# Reshaping a nanobody against a Fodinibius HPt domain

The target is an HPt domain-containing protein from Fodinibius, possibly one domain of it: MTDLSYLREIAMGDDSIVIEATEAFLENTPATIENIQKYYKDGEWQKLYKQAHKIKPNLKYMGMERAHELILDIEEQANTGKISDDLGDKISEFCSLNKQALKELSDKIEALKA

The starting binder is a 119-residue nanobody: QVQLVESGGGLVQAGGSLRLSCAASGSIFSLNVMGWYRQAPGKQRELVAAINSSGRTNYADSVKGRFTISRDNAKNTVYLQMNSLKPGDTAVYYCNLFYVTREGVRDYWGQGTQVTVSS

Predicted structure:
Amino acid sequence: MTDLSYLREIAMGDDSIVIEATEAFLENTPATIENIQKYYKDGEWQKLYKQAHKIKPNLKYMGMERAHELILDIEEQANTGKISDDLGDKISEFCSLNKQALKELSDKIEALKA
Amino acid sequence: QVQLVESGGGLVQAGGSLRLSCAASGSIFSLNVMGWYRQAPGKQRELVAAINSSGRTNYADSVKGRFTISRDNAKNTVYLQMNSLKPGDTAVYYCNLFYVTREGVRDYWGQGTQVTVSS
Repeated sequence: MTDLSYLREIAMGDDSIVIEATEAFLENTPATIENIQKYYKDGEWQKLYKQAHKIKPNLKYMGMERAHELILDIEEQANTGKISDDLGDKISEFCSLNKQALKELSDKIEALKA
Repeated sequence: QVQLVESGGGLVQAGGSLRLSCAASGSIFSLNVMGWYRQAPGKQRELVAAINSSGRTNYADSVKGRFTISRDNAKNTVYLQMNSLKPGDTAVYYCNLFYVTREGVRDYWGQGTQVTVSS
């Protein structure tokens, strides 16, 4: 459910770019998904927007298509304050996808560093 | 934080040439890639050419031998020399800056410049 091929193409054989991007994702994403859940629960739409905006490019480069679709919608709703009845379900799916991606990417980065 | 200023697009006859440039202003990190993407109506945005800070390049197969990407690191500026242009090169061309920080990846996009190649 992750795919590093686009990031590798952009990196043009520079594995350090791939490793550093993946490490940053692994390090920051647990806090980011916690913050997204908290800000949604508390109705802090501007803070939710900022979290969504920040993680958005990382999802693209990790090849997480469904998570990227979800964060685009989360970001847009947070920006306008027009919150759908199912946004909570979308955030739950987003967090689940990211938790799975963290496991996959942990394995992939061990292989990259080998 | 980073702004990209593009120039050089326009209308040209098939077989002609154009040179695009894109200057990045603001603070950028040494581990970066600059490049050009294009998007024709009804199509997905696609990579045209990219160059990293050490001068290593990557080209789409459709432009190899006709387009040349280069950069001036002192000016944080990337250039795309487009020769032997074909009507199929007609698209909006976007400058892109990609780099990695401790907090994750960052990418920035220009507003785009139209390139139109008439037959």

Numbering is sequential along each chain, not by an antibody scheme. The site is mostly helical, with a loop at target residues 12 to 14. The binder's CDR2 gathers around target Met12, its CDR1 touches Ile17, and its CDR3 reaches from Leu7 and Ile10 to Asn28, Lys60 and Tyr61.

Every structure and outcome here comes from computational prediction, with nothing measured in a lab. Each variant is built on, and compared with, the best design so far, called the incumbent.

## 1. D107E

This CDR3 swap leaves predicted binding about the same. Like Asp107, the longer glutamate forms a salt bridge with target Lys60 and both hydrogen-bonds to and packs against Tyr61. Either acid seems to serve, and the starting design stays.

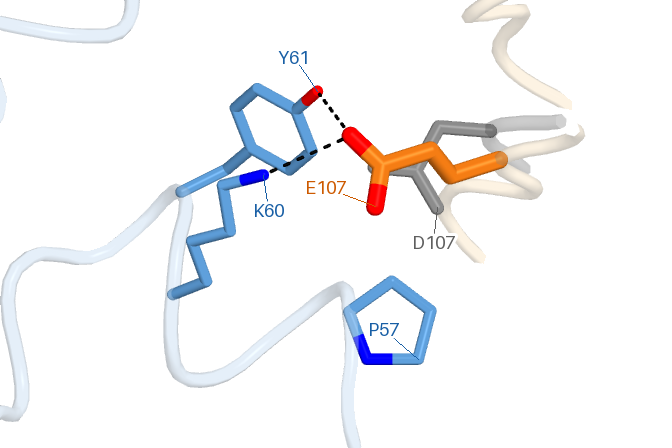
D107E beside target Pro57, Lys60 and Tyr61, with the old side chain gray, the new one orange and target residues blue. In every panel, a dashed line is a polar contact in that particular model; some don't hold up in repeat predictions, and the text doesn't count them.

## 2. R102P

R102P, in CDR3, is predicted to bind better and becomes the incumbent. Proline keeps arginine's backbone hydrogen bond to target Asn28. Elsewhere, binder Leu31 gains target Ser16 and Glu20, and binder Ala50 meets Met12. The nanobody may sit slightly differently, but the local contacts do not show why.

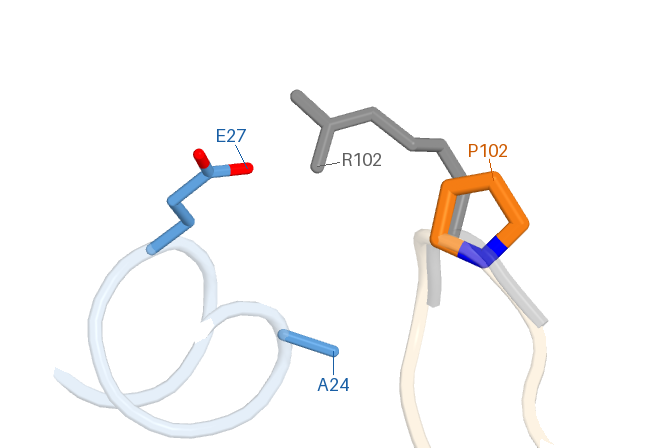
R102P near target Ala24 and Glu27.

## 3. N58K

Predicted binding is essentially unchanged by N58K. The binder's CDR2 asparagine packs on target Met12, whereas lysine forms a salt bridge with Glu9. The two interactions may be worth about the same, and the swap is not kept.

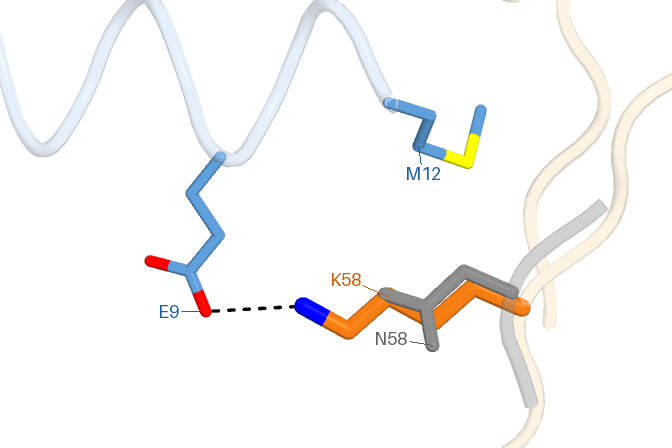
N58K with target Glu9 and Met12.

## 4. N52L+R56A+E103D

This variant is predicted to bind worse. In CDR2, Leu52 adds packing on target Ile17 but cannot make asparagine's hydrogen bond to the Ala11 backbone, and Ala56 gives up arginine's bond to the Met12 backbone. CDR3 residue 103 stays peripheral. Lost polar anchoring is a plausible cause, though no swap is isolated.

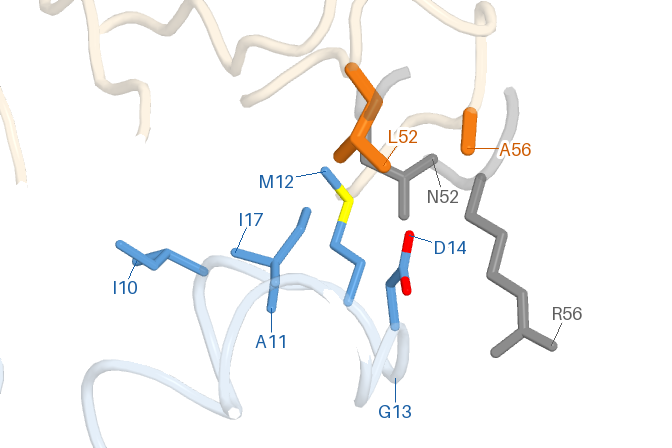
N52L+R56A beside target Ile10 through Asp14 and Ile17.

## 5. T101P

T101P is computed to be strongly unfavorable. Both threonine and proline merely graze target Ala24, yet binder Leu31 loses Ser16 and Glu20, and binder Asn52 loses its bond to Ala11. Threonine may support a CDR3 shape that proline's constrained backbone disrupts.

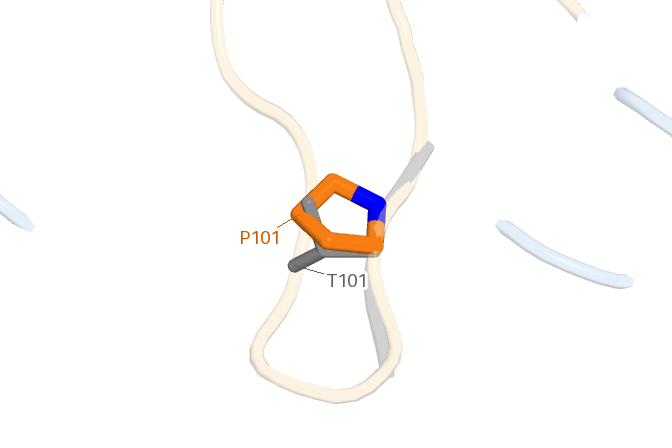
T101P, with no target residue near enough to draw.

## 6. A50K+N52S+D107G

Together these swaps are predicted to bind far more weakly, and no reliable complex emerges. They put a long, charged side chain where Ala50 meets target Met12, shorten its CDR2 neighbor Asn52, and remove the acid facing target Lys60. Any of these could contribute.

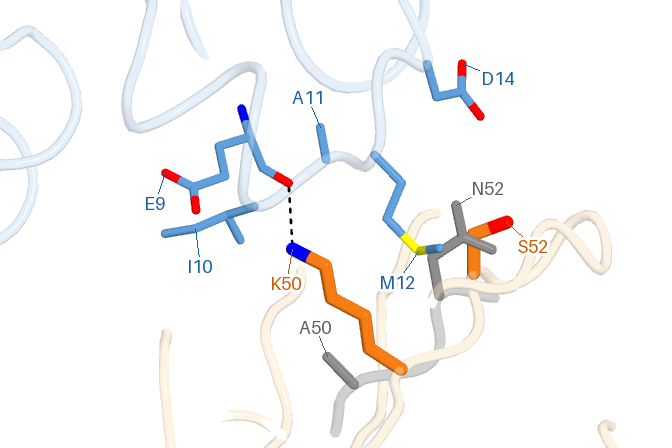
A50K+N52S near target Glu9, Ile10, Ala11, Met12 and Asp14.

## 7. L31N+N52D+F98I

The variant is predicted to bind worse. In CDR1, Asn31 only brushes target Glu20, giving up leucine's packing there and on Ser16 and Ile17. Asp52 places negative charge near target Asp14. In CDR3, Ile98 keeps target Ile10 and Tyr61 but lacks phenylalanine's reach to Leu7 and Ile17. Thinner packing and repulsion may both matter.

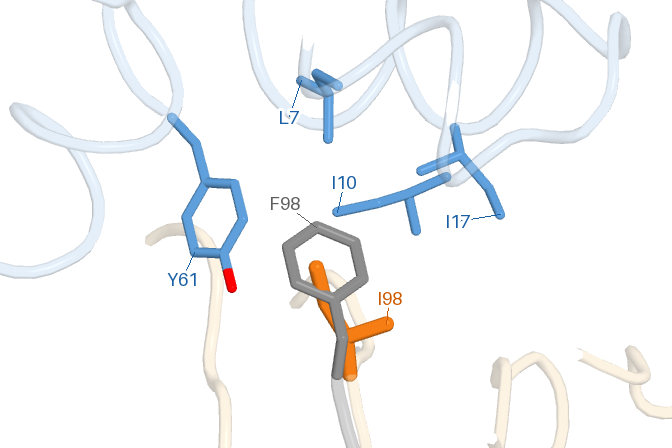
F98I among target Leu7, Ile10, Ile17 and Tyr61.

## 8. N52I+V100Y+V105M

This combination is computed to be highly unfavorable, and its placement is uncertain. In the incumbent's CDR3, Val100 rests on target Glu20 and Ala21, and Val105 on Ala21, Pro57, Asn58 and Tyr61. Larger side chains may crowd these spots, but residue 52 also loses its polar group.

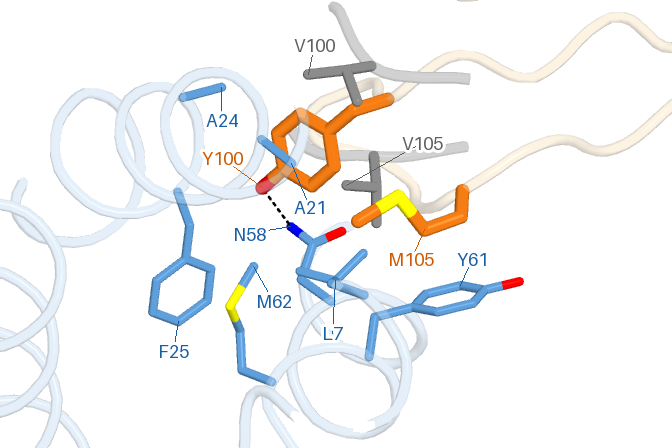
V100Y+V105M near target Ala21, Ala24, Phe25, Asn58 and Tyr61.

## 9. L31Y

With L31Y, predicted binding holds about level. Tyrosine keeps target Ile17 while dropping leucine's contacts with Ser16 and Glu20, and binder Asn52 loses its bond to Ala11. Those lost contacts therefore appear dispensable here. Leu31 stays.

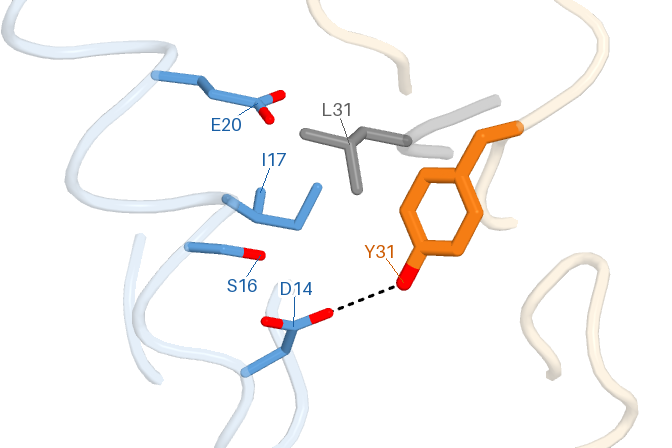
L31Y beside target Asp14, Ser16, Ile17 and Glu20.

## 10. N52Y

N52Y is predicted to bind much worse. Tyrosine still hydrogen-bonds to the target's Ala11 backbone and extends packing from Met12 to Ala11, Asp14 and Ile17. Meanwhile, binder Leu31 and Val33 lose contacts. The ring may be too bulky for this spot, however much it touches.

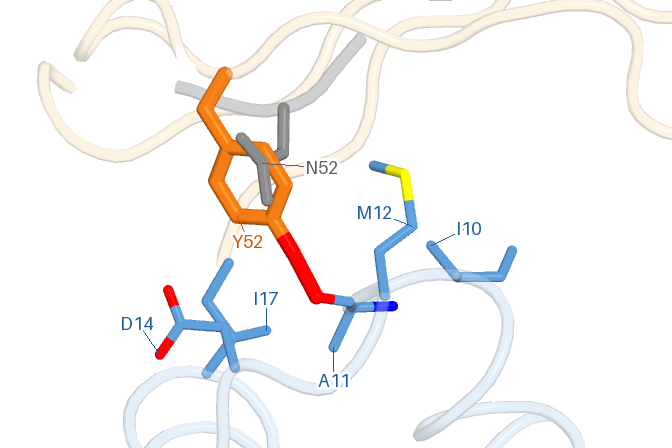
N52Y against target Ile10, Ala11, Met12, Asp14 and Ile17.

## 11. E103Y

The swap is computed to be roughly neutral. Glutamate and tyrosine both skim target Ala24 and Asn28, suggesting a tolerant position at the rim. The incumbent keeps Glu103.

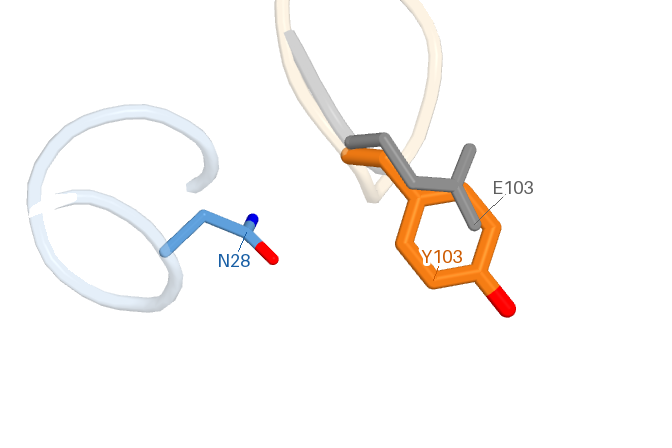
E103Y near target Asn28.

## 12. L31T+V105T+D107W

Predicted binding is far weaker, with no dependable docking. The threonines bring hydroxyls to positions that pack on target Ile17 and Tyr61, and tryptophan cannot replace the salt bridge to Lys60. Their separate costs are unknown.

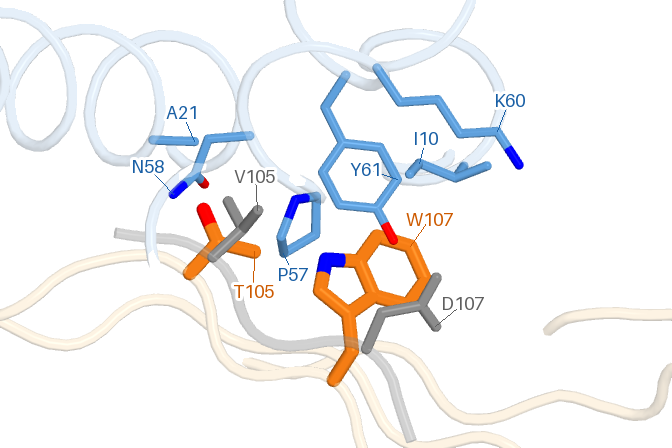
V105T+D107W near target Ala21, Pro57, Asn58, Lys60 and Tyr61.

## 13. V100R

This single swap is predicted to bind much more weakly, leaving the binder without a credible placement. Arginine might seem a good partner for target Glu20, but valine also sits directly against Ala21. That helix face probably favors a compact, nonpolar side chain.

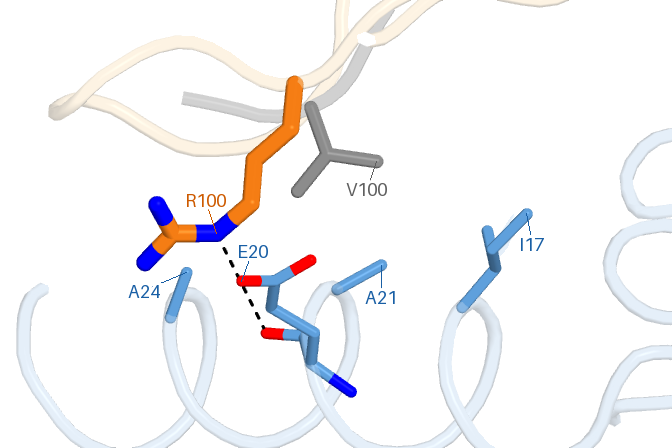
V100R beside target Ile17, Glu20, Ala21 and Ala24.

## 14. D107E

Tried now with Pro102 present, D107E again makes little predicted difference. Glutamate reproduces aspartate's interactions with target Lys60 and Tyr61, and the incumbent stands.

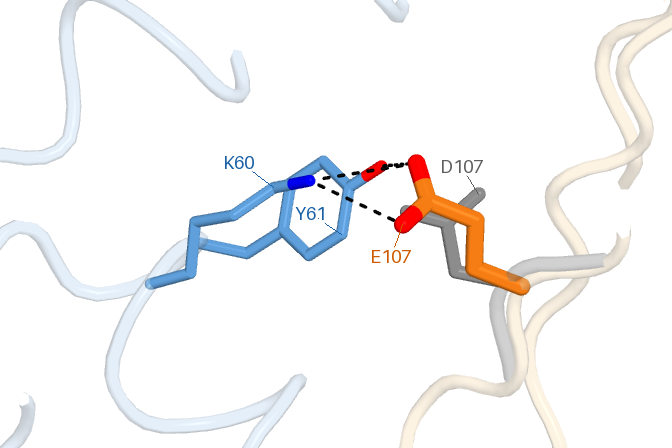
D107E with target Lys60 and Tyr61.

## 15. P102K+V105I+D107E

This variant is predicted to bind more tightly, and all three swaps carry forward. Lys102 retains the backbone bond to target Asn28. Ile105 keeps Ala21, Tyr61 and the backbone bond to target Asn58, while Glu107 takes over packing on Pro57. In the binder's framework, Tyr37 regains a hydrogen bond to target Tyr6, and Leu47 meets Ile10. D107E alone is neutral, so the gain likely involves the other swaps or their combination.

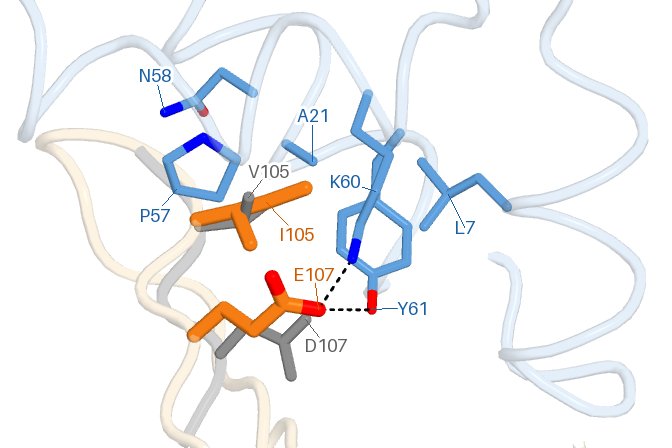
V105I+D107E near target Leu7, Ala21, Pro57, Asn58, Lys60 and Tyr61.

## 16. N52L

On its own, N52L is computed to be unfavorable. Leucine trades the hydrogen bond to target Ala11 for packing on Ala11 and Ile17, while binder Val33 loses Met12 and Leu47 loses Ile10. Since tyrosine keeps that bond and also fares poorly, fit beside the target loop may matter more than the bond itself.

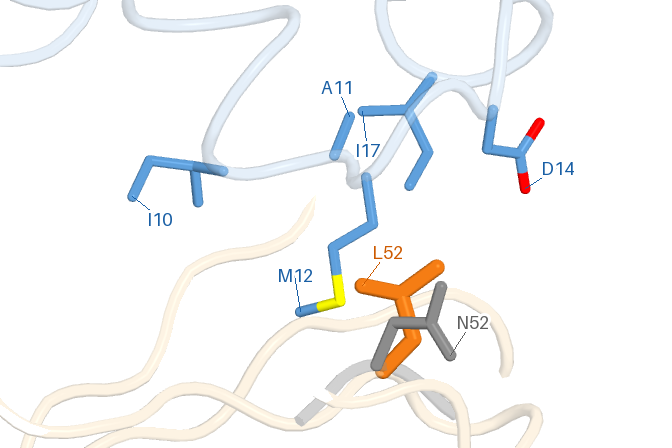
N52L against target Ile10, Ala11, Met12, Asp14 and Ile17.

## 17. L31F+V100T+G104F

The three swaps are predicted to bind far worse. Phe31 has no consistent contact, and Thr100 hydrogen-bonds to target Glu20 but, like residue 31, leaves Ile17. In CDR3, Phe104 packs on target Phe25, Asn28, Lys54, Ile55 and Asn58, where glycine hardly touches the surface. That bulk may pry the binder away from Ile17.

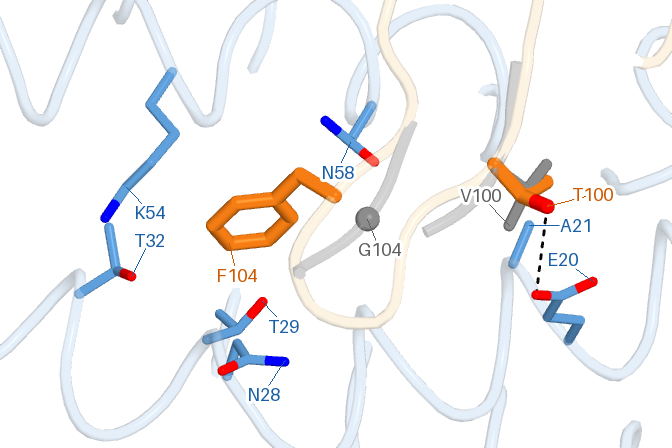
V100T+G104F near target Glu20, Ala21, Asn28, Lys54 and Asn58.

## 18. N52D+T101S+G104F

This set is computed to be markedly unfavorable. Asp52 loses the bond to target Ala11 and sits near the like-charged Asp14, while Ser101 drifts off Ala24. Phe104 makes the same broad contacts as before, and binder Leu31 and Leu47 lose packing. G104F recurs as a suspect but is never tested alone.

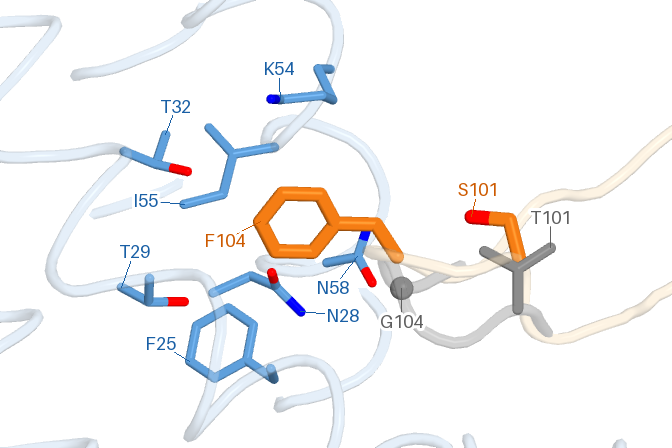
T101S+G104F near target Phe25, Asn28, Lys54, Ile55 and Asn58.

## 19. R106S

R106S is predicted to bind better and is kept. The CDR3 arginine holds positive charge close to target Lys54, whereas serine just grazes Pro57. The likely benefit is relief from repulsion. In the resulting model, binder Glu103 also forms a salt bridge with Lys54.

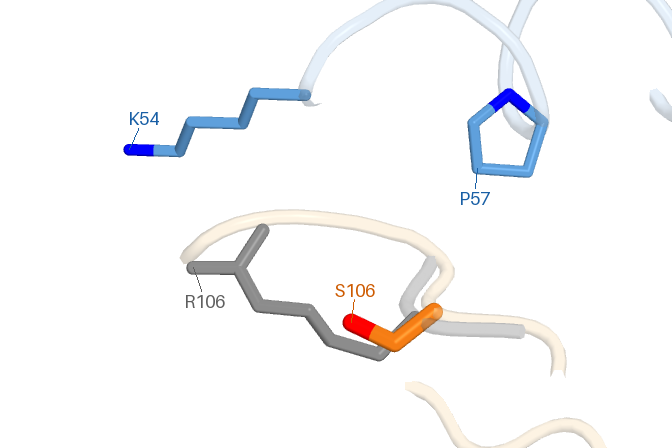
R106S beside target Lys54 and Pro57.

## The final design

The best design carries R102K+V105I+R106S+D107E and is predicted to bind far better than the start, with a confidently modelled interface.

Its sequence is: QVQLVESGGGLVQAGGSLRLSCAASGSIFSLNVMGWYRQAPGKQRELVAAINSSGRTNYADSVKGRFTISRDNAKNTVYLQMNSLKPGDTAVYYCNLFYVTKEGISEYWGQGTQVTVSS

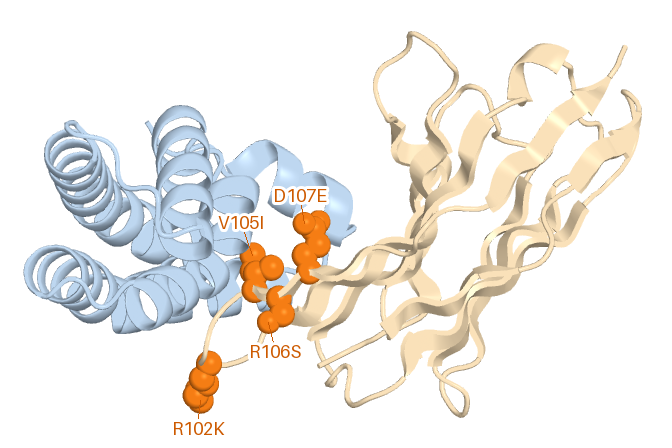
The final complex, with the target pale blue, the binder pale orange and side chains that differ from the start as orange spheres.

## What this target wants

The predictions favor nonpolar cover for target Leu7, Ile10, Ile17, Ala21 and Tyr61. Binder Phe98 spans most of this patch, helped by a compact Val100, isoleucine or valine at 105, and leucine or tyrosine at 31. Around target Met12, they favor keeping binder Val33, Ala50, Arg56 and especially the small, neutral Asn52.

The target's lysines set the preferred charges: an acid at binder 107 for Lys60, and serine rather than arginine at 106, near Lys54. Binder 102 bonds through its backbone and accepts varied side chains.

The clearest things to avoid are leucine or tyrosine at binder 52, arginine at 100 and proline at 101. Aspartate at 52, phenylalanine at 104 and loss of the acid at 107 also look unfavorable, though that evidence comes only from combined swaps.